Side-chain swaps in a minibinder against a DUF695 protein

The target is a DUF695 domain-containing protein from Sphingomonadaceae. The starting design, a 79-residue minibinder, has no well-defined position on it. All structures and binding effects described here are computed, not measured.

Target sequence: MTNSNDNSDQPDTPWTFATGEREGIPMLLRVLADPPTEAMQAELPTLVLIQWPFESEDGRMPEEHELAQMVAFEEALVDGMDMGGWGVCVAVLTFGGTREWRCFTPDAERFQEGINEALVGQPVYPLKFAVFDDPAWMALREVQDAIA

Starting binder: SPEDIDLAAILDALREVLGSIVEEVEYDPDRGLRIYISNPDGEFSPAELDVVANAIIRVLSRLLPDSGGDDLTRIYIRR

In silico complex, binder last:
């Protein structure tokens, strides 16, 4: 059984980062540098957006305490996906008082079961979920195009 | 002007805040400003990446205040 971490000859981090501003509001983008193959994408046609609203008076990034909670959430999410094989997080966008994780999954039921198990024992985080059918992976392509 | 970005000044300012984790700064005509970082202790945690990104945002906002707003700076992590 191989997992996503068996790529020992790959770069140390799968992420490409970009930072900038939109109308003076800071933006931080993080996207997979080596996204899943087209064959793998075909197996993951459902997009789940996970949004964490936070207080941001002037578009500032999360404060240290709230950032620590977001980090704990993301670690649980990604570890759960890697161990369970029920999804992949392909991008994280922070802008305008919201952090958004973009994930692809085989289907919403598997995603719901997986994330519920991954978050066992964690605090209740202020998450909003939106589920879309996105077999063309447009939600990733949009971020890739913005960074390109 | 944007075409004459002072890469040495940016590198110096980034290193003043972030130290030796900032390895290189370069400008790509097609992709814009590129910053290469590495973590001598291994991998960056998500928290460390957010701290690094926030510091980069602050330095670039100070050094490039009139860069147009929609330009992105790409951050690459090296082993």
């Amino acid at each position: 059984m191989t997992n996503s971490n068996d790529n020992s000859d790959q770069p140390d981090t799968p992420w490409t980062f970009a930072t900038g501003e939109r109308e003076g509001i800071p933006m931080l983008l993080r996207v997979l540098a080596d996204p899943p193959t087209e064959a793998m994408q075909a197996e993951l046609p459902t997009l789940v957006l996970i949004q964490w609203p936070f207080e941001s008076e002037d578009g500032r990034m999360p404060e240290e305490h709230e950032l620590a909670q977001m980090v704990a959430f993301e670690e649980a999410l990604v570890d759960g996906m890697d161990m369970g094989g029920w999804g992949v997080c392909v991008a994280v966008l922070t802008f305008g008082g919201t952090r958004e994780w973009r994930c692809f999954t085989p289907d919403a039921e598997r995603f719901q079961e997986g994330i519920n198990e991954a978050l066992v024992g964690q605090p209740v985080y202020p998450l909003k979920f939106a589920v879309f059918d996105d077999p063309a992976w447009m939600a990733l392509r949009e971020v890739q195009d913005a960074i390109a | 002007s944007p075409e004459d970005i002072d890469l040495a000044a940016i590198l110096d300012a980034l290193r003043e805040v972030l130290g030796s984790i900032v390895e290189e700064v370069e400008y790509d005509p097609d992709r814009g400003l590129r910053i290469y970082i590495s973590n001598p202790d291994g991998e960056f945690s998500p928290a460390e990446l957010d701290v690094v990104a926030n510091a980069i945002i602050r330095v670039l906002s100070r050094l490039l205040p009139d860069s147009g707003g929609d330009d992105l700076t790409r951050i690459y992590i090296r082993r």

Each mutant swaps binder residues in the running best, which at first is the starting design.

What is your verdict on Phe44 to Arg: a help, a hindrance or neither for predicted binding?

Prediction: A help, and the swap is carried forward. The binder now settles into a defined pose. Yet Arg44, in a loop, makes no lasting contact with the target, so the contacts do not explain the gain.

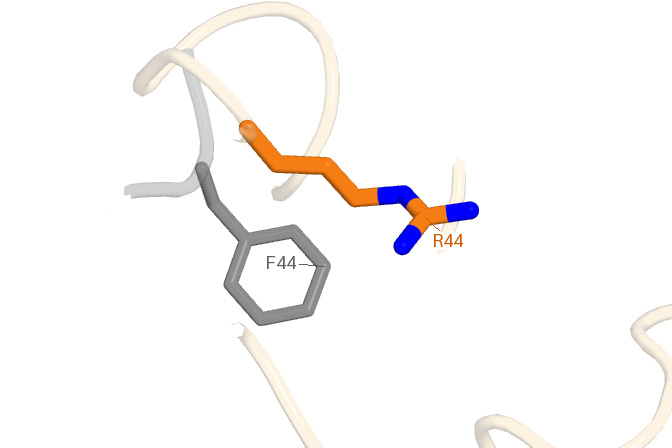
Phe44 to Arg, with the old side chain gray and the new one orange; target residues, blue in close-ups, are too distant to appear here. Dashes in these pictures mark polar contacts in a single prediction; the text follows the consensus of the predictions, so the two can differ.

True or false: a mutant with Arg74 to Leu and Arg79 to Val is expected to outperform the running best.

Prediction: False, it is expected to underperform. Arg74, on strand 3, hydrogen bonds to the backbone of target Ile147 and Ala148, whereas leucine only grazes the target. Loop residue 79 gains packing against target Asp12, as does binder Leu72 against target Ile147. The lost hydrogen bonds are a plausible cause, though neither swap is tested alone.

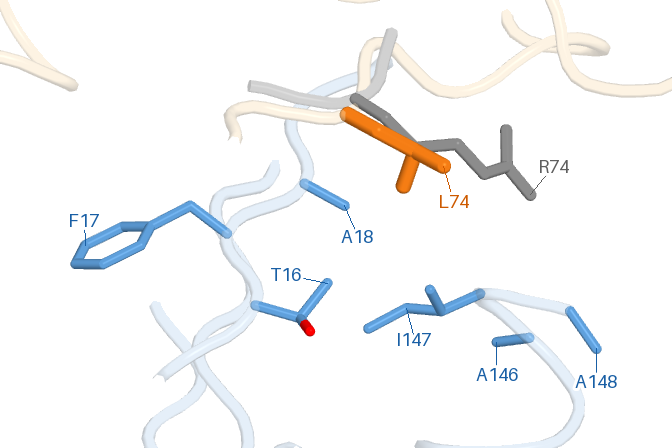
Arg74 to Leu, with target Phe17, Ala18, Ile147 and Ala148.

What is the expected affinity change for Ser61 to Asp with Leu72 to Asp?

Prediction: None to speak of. Ser61, on helix 2, lightly touches target Glu21, and aspartate puts a like charge beside it. Loop residue 72 gives up glancing contacts with target Met27, Leu29 and Ile147 but stays near Thr19 and Gly20. Elsewhere, binder Arg74 trades its hydrogen bond to target Ala148 for packing on Ala18 and Ile147, so gains may offset losses.

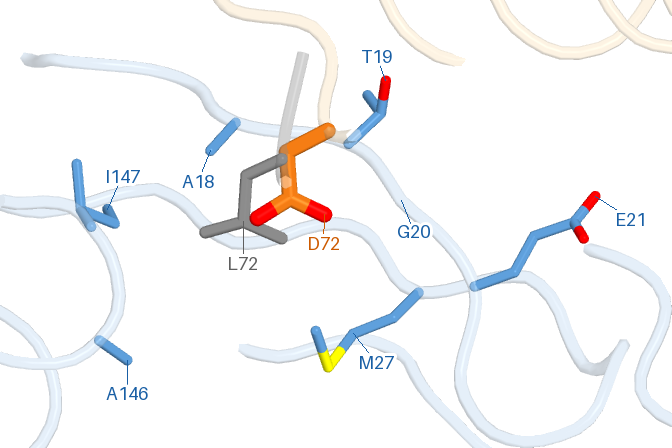
Leu72 to Asp, with target Thr19, Gly20, Met27 and Ile147.

Suppose you are deciding whether to order Ile77 to Pro. Is it predicted to bind better or worse than the running best?

Prediction: Neither, it is about the same. Ile77, on strand 3, rests against target Thr13 and Phe17. Proline keeps the Phe17 contact, which suggests that its compact ring offers enough nonpolar surface to the aromatic side chain.

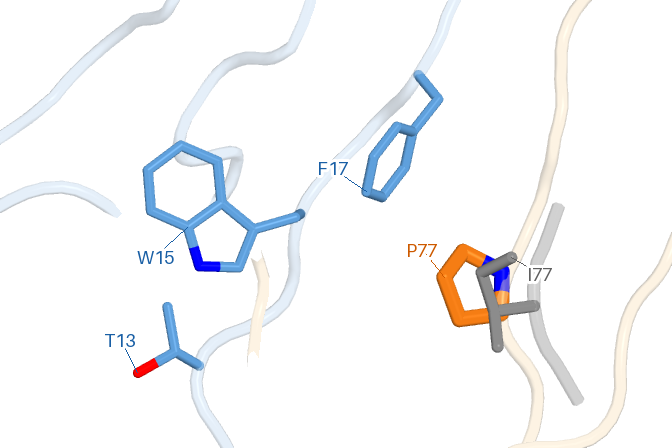
Ile77 to Pro, with target Thr13, Trp15 and Phe17.

Is Ile77 to Met a help, a hindrance or neither for modelled binding?

Prediction: Neither, really. Methionine also keeps target Phe17 and lets go of Thr13, while binder Ser61 gains a hydrogen bond to target Glu21. Position 77 seems to accept nonpolar side chains of quite different shapes.

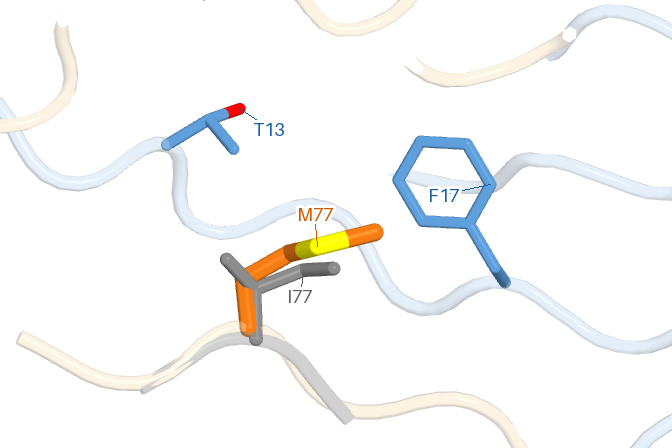
Ile77 to Met, with target Thr13 and Phe17.

True or false: Ile75 to Ala with Ile77 to Val would beat the running best in predicted binding.

Prediction: False, it would fall far short, and the binder loses its defined pose. Ile75 pairs backbone to backbone with target Phe17, joining strand 3 to a target strand, and Ile77 leans on the same residue. Alanine can form that hydrogen bond but favors strands less than isoleucine does. Given the tolerance at 77, Ala75 is the likelier cause, although this mutant does not isolate it.

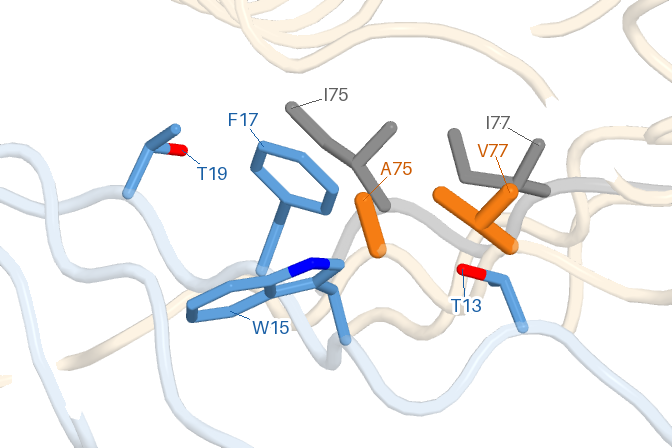
Ile75 to Ala and Ile77 to Val, with target Thr13, Trp15, Phe17 and Thr19.

How is affinity expected to change with Leu49 to Ile and Arg74 to Gln?

Prediction: A decrease. Residue 49, on helix 2, lies against target Phe17 either way. Glutamine, shorter than arginine and uncharged, loses the hydrogen bonds to the backbone of target Ile147 and Ala148, and new contacts elsewhere do not make up the difference. Both mutants lacking Arg74 fare worse, suggesting that its reach to the end of the target chain matters.

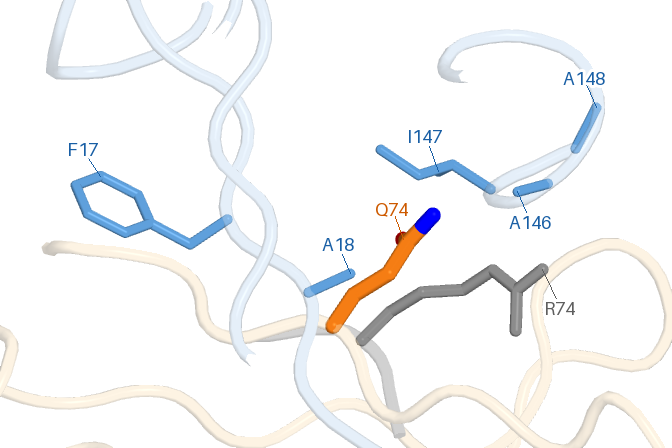
Arg74 to Gln, with target Phe17, Ala18, Ile147 and Ala148.

You are considering ordering Leu72 to Asn. Is its modelled binding better or worse than that of the running best?

Prediction: Worse, with no reliable pose. Leucine brushes a largely nonpolar target patch that includes Ala18, Met27, Leu29 and Ile147. A polar amide might suit it poorly, but aspartate was tolerated here alongside Ser61 to Asp, so polarity alone cannot explain the result.

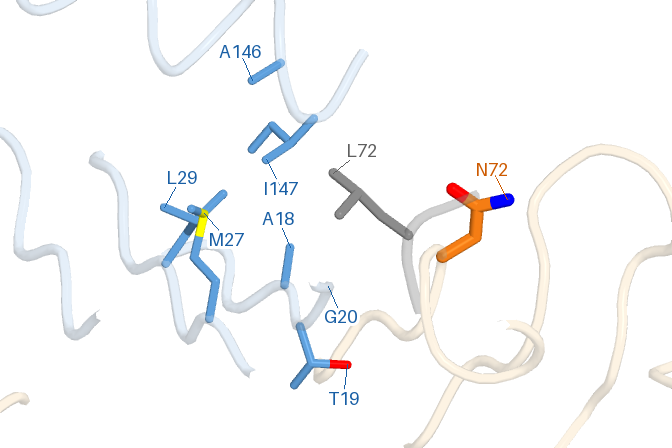
Leu72 to Asn, with target Ala18, Met27, Leu29 and Ile147.

Would you call Pro46 to Tyr a help, a hindrance or neither for computed binding?

Prediction: A hindrance, and the binder's placement becomes uncertain. Pro46 sits at the start of helix 2, just touching target Glu74. Proline suits the first turn of a helix, and the much larger tyrosine may sacrifice that rigidity or crowd the interface.

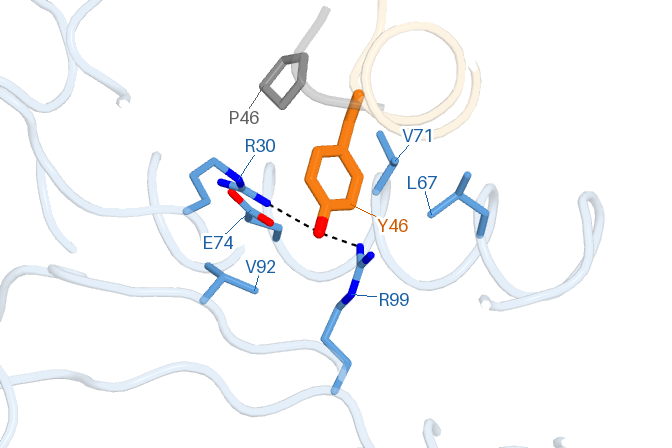
Pro46 to Tyr, with target Arg30, Val71, Glu74 and Arg99.

True or false: Leu49 to Ile with Val51 to Leu is predicted to outperform the running best.

Prediction: False, it underperforms and finds no settled pose. Both original residues make nonpolar contacts from helix 2, Leu49 with target Phe17 and Val51 with target Leu67. The replacements are also nonpolar, so shape is the likely problem. Ile49 has now appeared in two poorer mutants, but never alone.

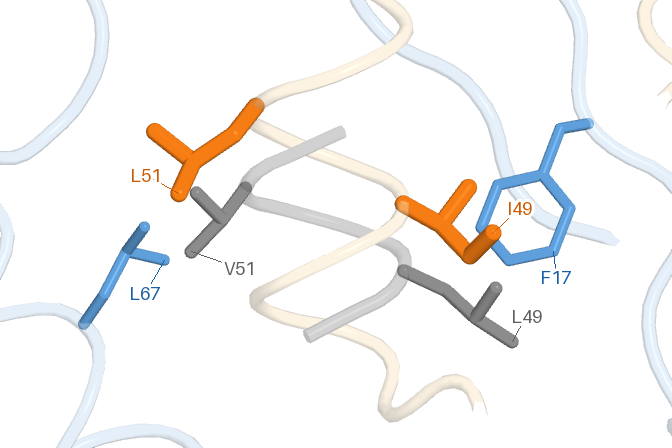
Leu49 to Ile and Val51 to Leu, with target Phe17 and Leu67.

What affinity change is expected from Ser61 to Gln with Ile77 to Pro?

Prediction: An increase, and both swaps join Arg44 in the running best. Where serine only skimmed target Glu21, the longer glutamine packs against target Pro26. Pro77 again keeps the contact with target Phene17. Since proline alone made no difference, the gain probably comes from Gln61, by itself or in combination.

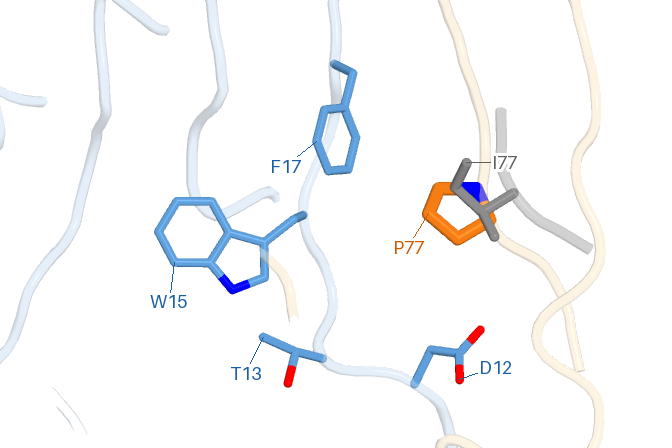
Ile77 to Pro, with target Asp12, Thr13, Trp15 and Phe17.

Before ordering Leu72 to Gln, should you expect better or worse binding than the running best?

Prediction: Far worse, and the pose is no longer well defined. Leu72 now packs against target Ala18, and glutamine would bring a polar amide to that small nonpolar side chain. Both amides tried at 72 do badly, though why the aspartate mutant escaped remains unexplained.

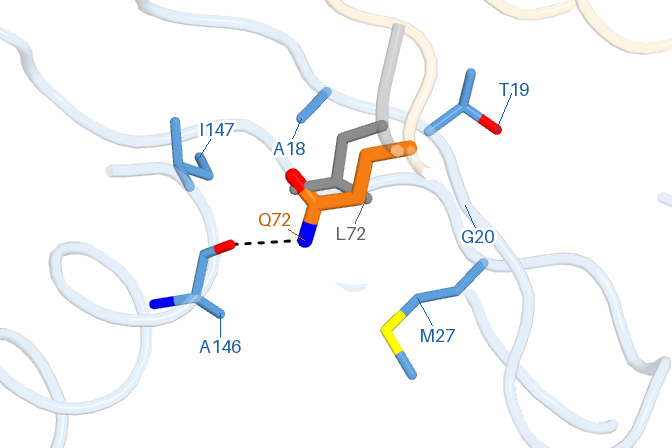
Leu72 to Gln, with target Ala18, Met27 and Ile147.

What is your verdict on Ala47 to His: does it help predicted binding, hinder it or do neither?

Prediction: It hinders. Ala47, on helix 2, fits against Val71 and Glu74 of a target helix. Histidine meets target Leu67 and Val71 instead. Despite some new packing elsewhere, binder Ser45 loses its hydrogen bond to target Glu75, and binder Pro46 leaves target Arg30. The larger ring appears to displace this end of helix 2.

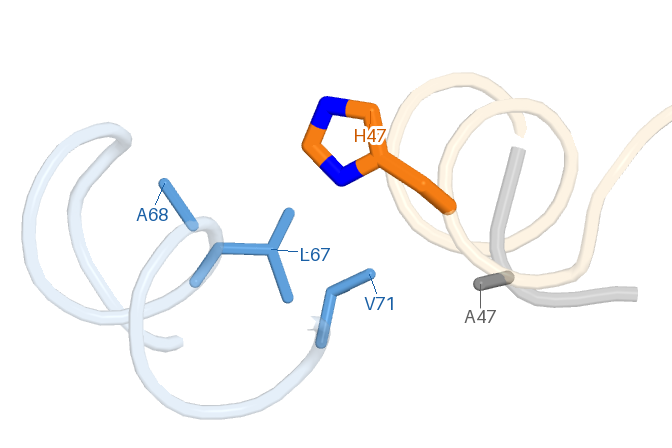
Ala47 to His, with the old binder laid onto the new pose beside target Leu67, Ala68 and Val71.

True or false: Ile75 to Tyr would outdo the running best in computed binding.

Prediction: False, it would do far worse, with no dependable pose. The backbone hydrogen bond to target Phe17 does not itself require isoleucine, but a bulky ring may not fit where the strands meet. Together with the alanine mutant, this suggests a need for a medium-sized, branched side chain.

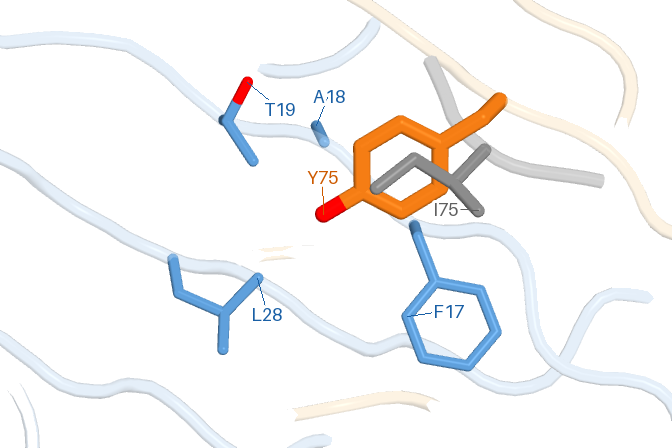
Ile75 to Tyr, with target Phe17, Ala18, Thr19 and Leu28.

What is the expected affinity change for Arg58 to Glu?

Prediction: Essentially none. Arg58, on helix 2, forms a salt bridge with target Glu63 and a hydrogen bond to the backbone of target Pro62. Glutamate keeps no steady contact. These bonds to a target loop may be worth little because water competes for the same groups.

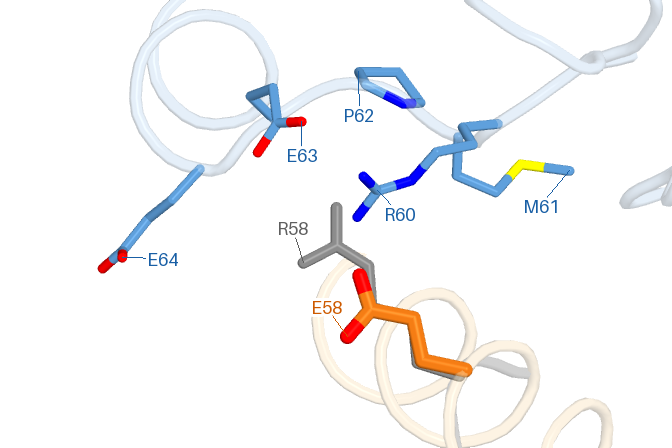
Arg58 to Glu, with target Met61, Pro62 and Glu63.

You are weighing an order for Asn39 to Arg. Is it predicted to bind better or worse than the running best?

Prediction: Far worse, and the binder has no clear placement. Asn39, in a loop, hydrogen bonds to target Asp12. Arginine could in principle pair with that acid, so the result suggests that asparagine's short reach or its effect on loop shape counts for more than opposite charge.

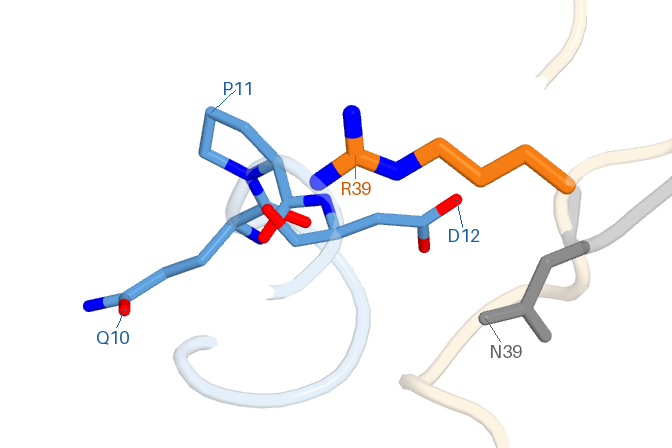
Asn39 to Arg, with the mutant laid onto the earlier design's pose beside target Gln10, Pro11 and Asp12.

Is Asn54 to Val a help, a hindrance or neither for predicted binding?

Prediction: A large help, and the swap is kept. Residue 54, on helix 2, sits against target Met61 and Leu67 before and after. Valine presumably suits these nonpolar partners better because it avoids burying a polar amide. Binder Ser45 also gains packing on target Glu75, and binder Asp50 on target Leu28, although Asp50 comes near the like charge of target Glu74.

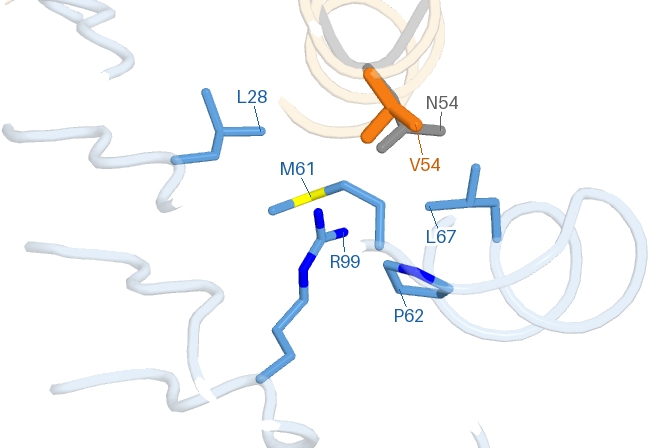
Asn54 to Val, with target Leu28, Met61 and Leu67.

The best design overall carries Phe44 to Arg, Asn54 to Val, Ser61 to Gln and Ile77 to Pro. It has a confidently modelled interface and is predicted to bind far better than the start.

Final binder: SPEDIDLAAILDALREVLGSIVEEVEYDPDRGLRIYISNPDGERSPAELDVVAVAIIRVLQRLLPDSGGDDLTRIYPRR

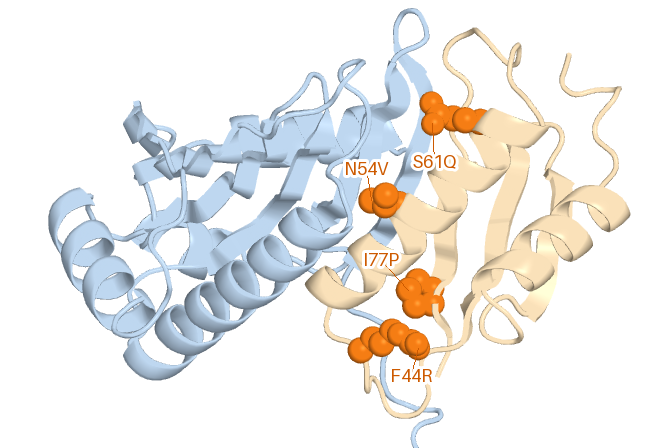
The final complex, with the target pale blue, the binder pale orange and the side chains that differ from the start as orange spheres.

The predictions favor a binder that meets this target with both a strand and a helix. On strand 3, Thr73 and Ile75 pair with the backbone of target Thr19 and Phe17. Isoleucine is preferred at 75, and probably arginine at 74, which reaches the backbone of target Ile147. Position 77 accepts isoleucine, methionine or proline.

On helix 2, the predictions favor nonpolar valine at 54 against target Met61 and Leu67, glutamine at 61 against target Pro26, and compact residues at 46 and 47. Binder Leu49 and Val51 are best left as they are, while Arg58 appears dispensable. Binder Asp50 forms salt bridges with target Arg30 and Arg99, and binder Ile57 packs against target Pro26, Leu28 and Met61, though no swap tests either.

In the binder's loops, the predictions favor Asn39, Arg44 and Leu72. They argue against bulky rings at 46, 47 and 75, amides at 72 and arginine at 39.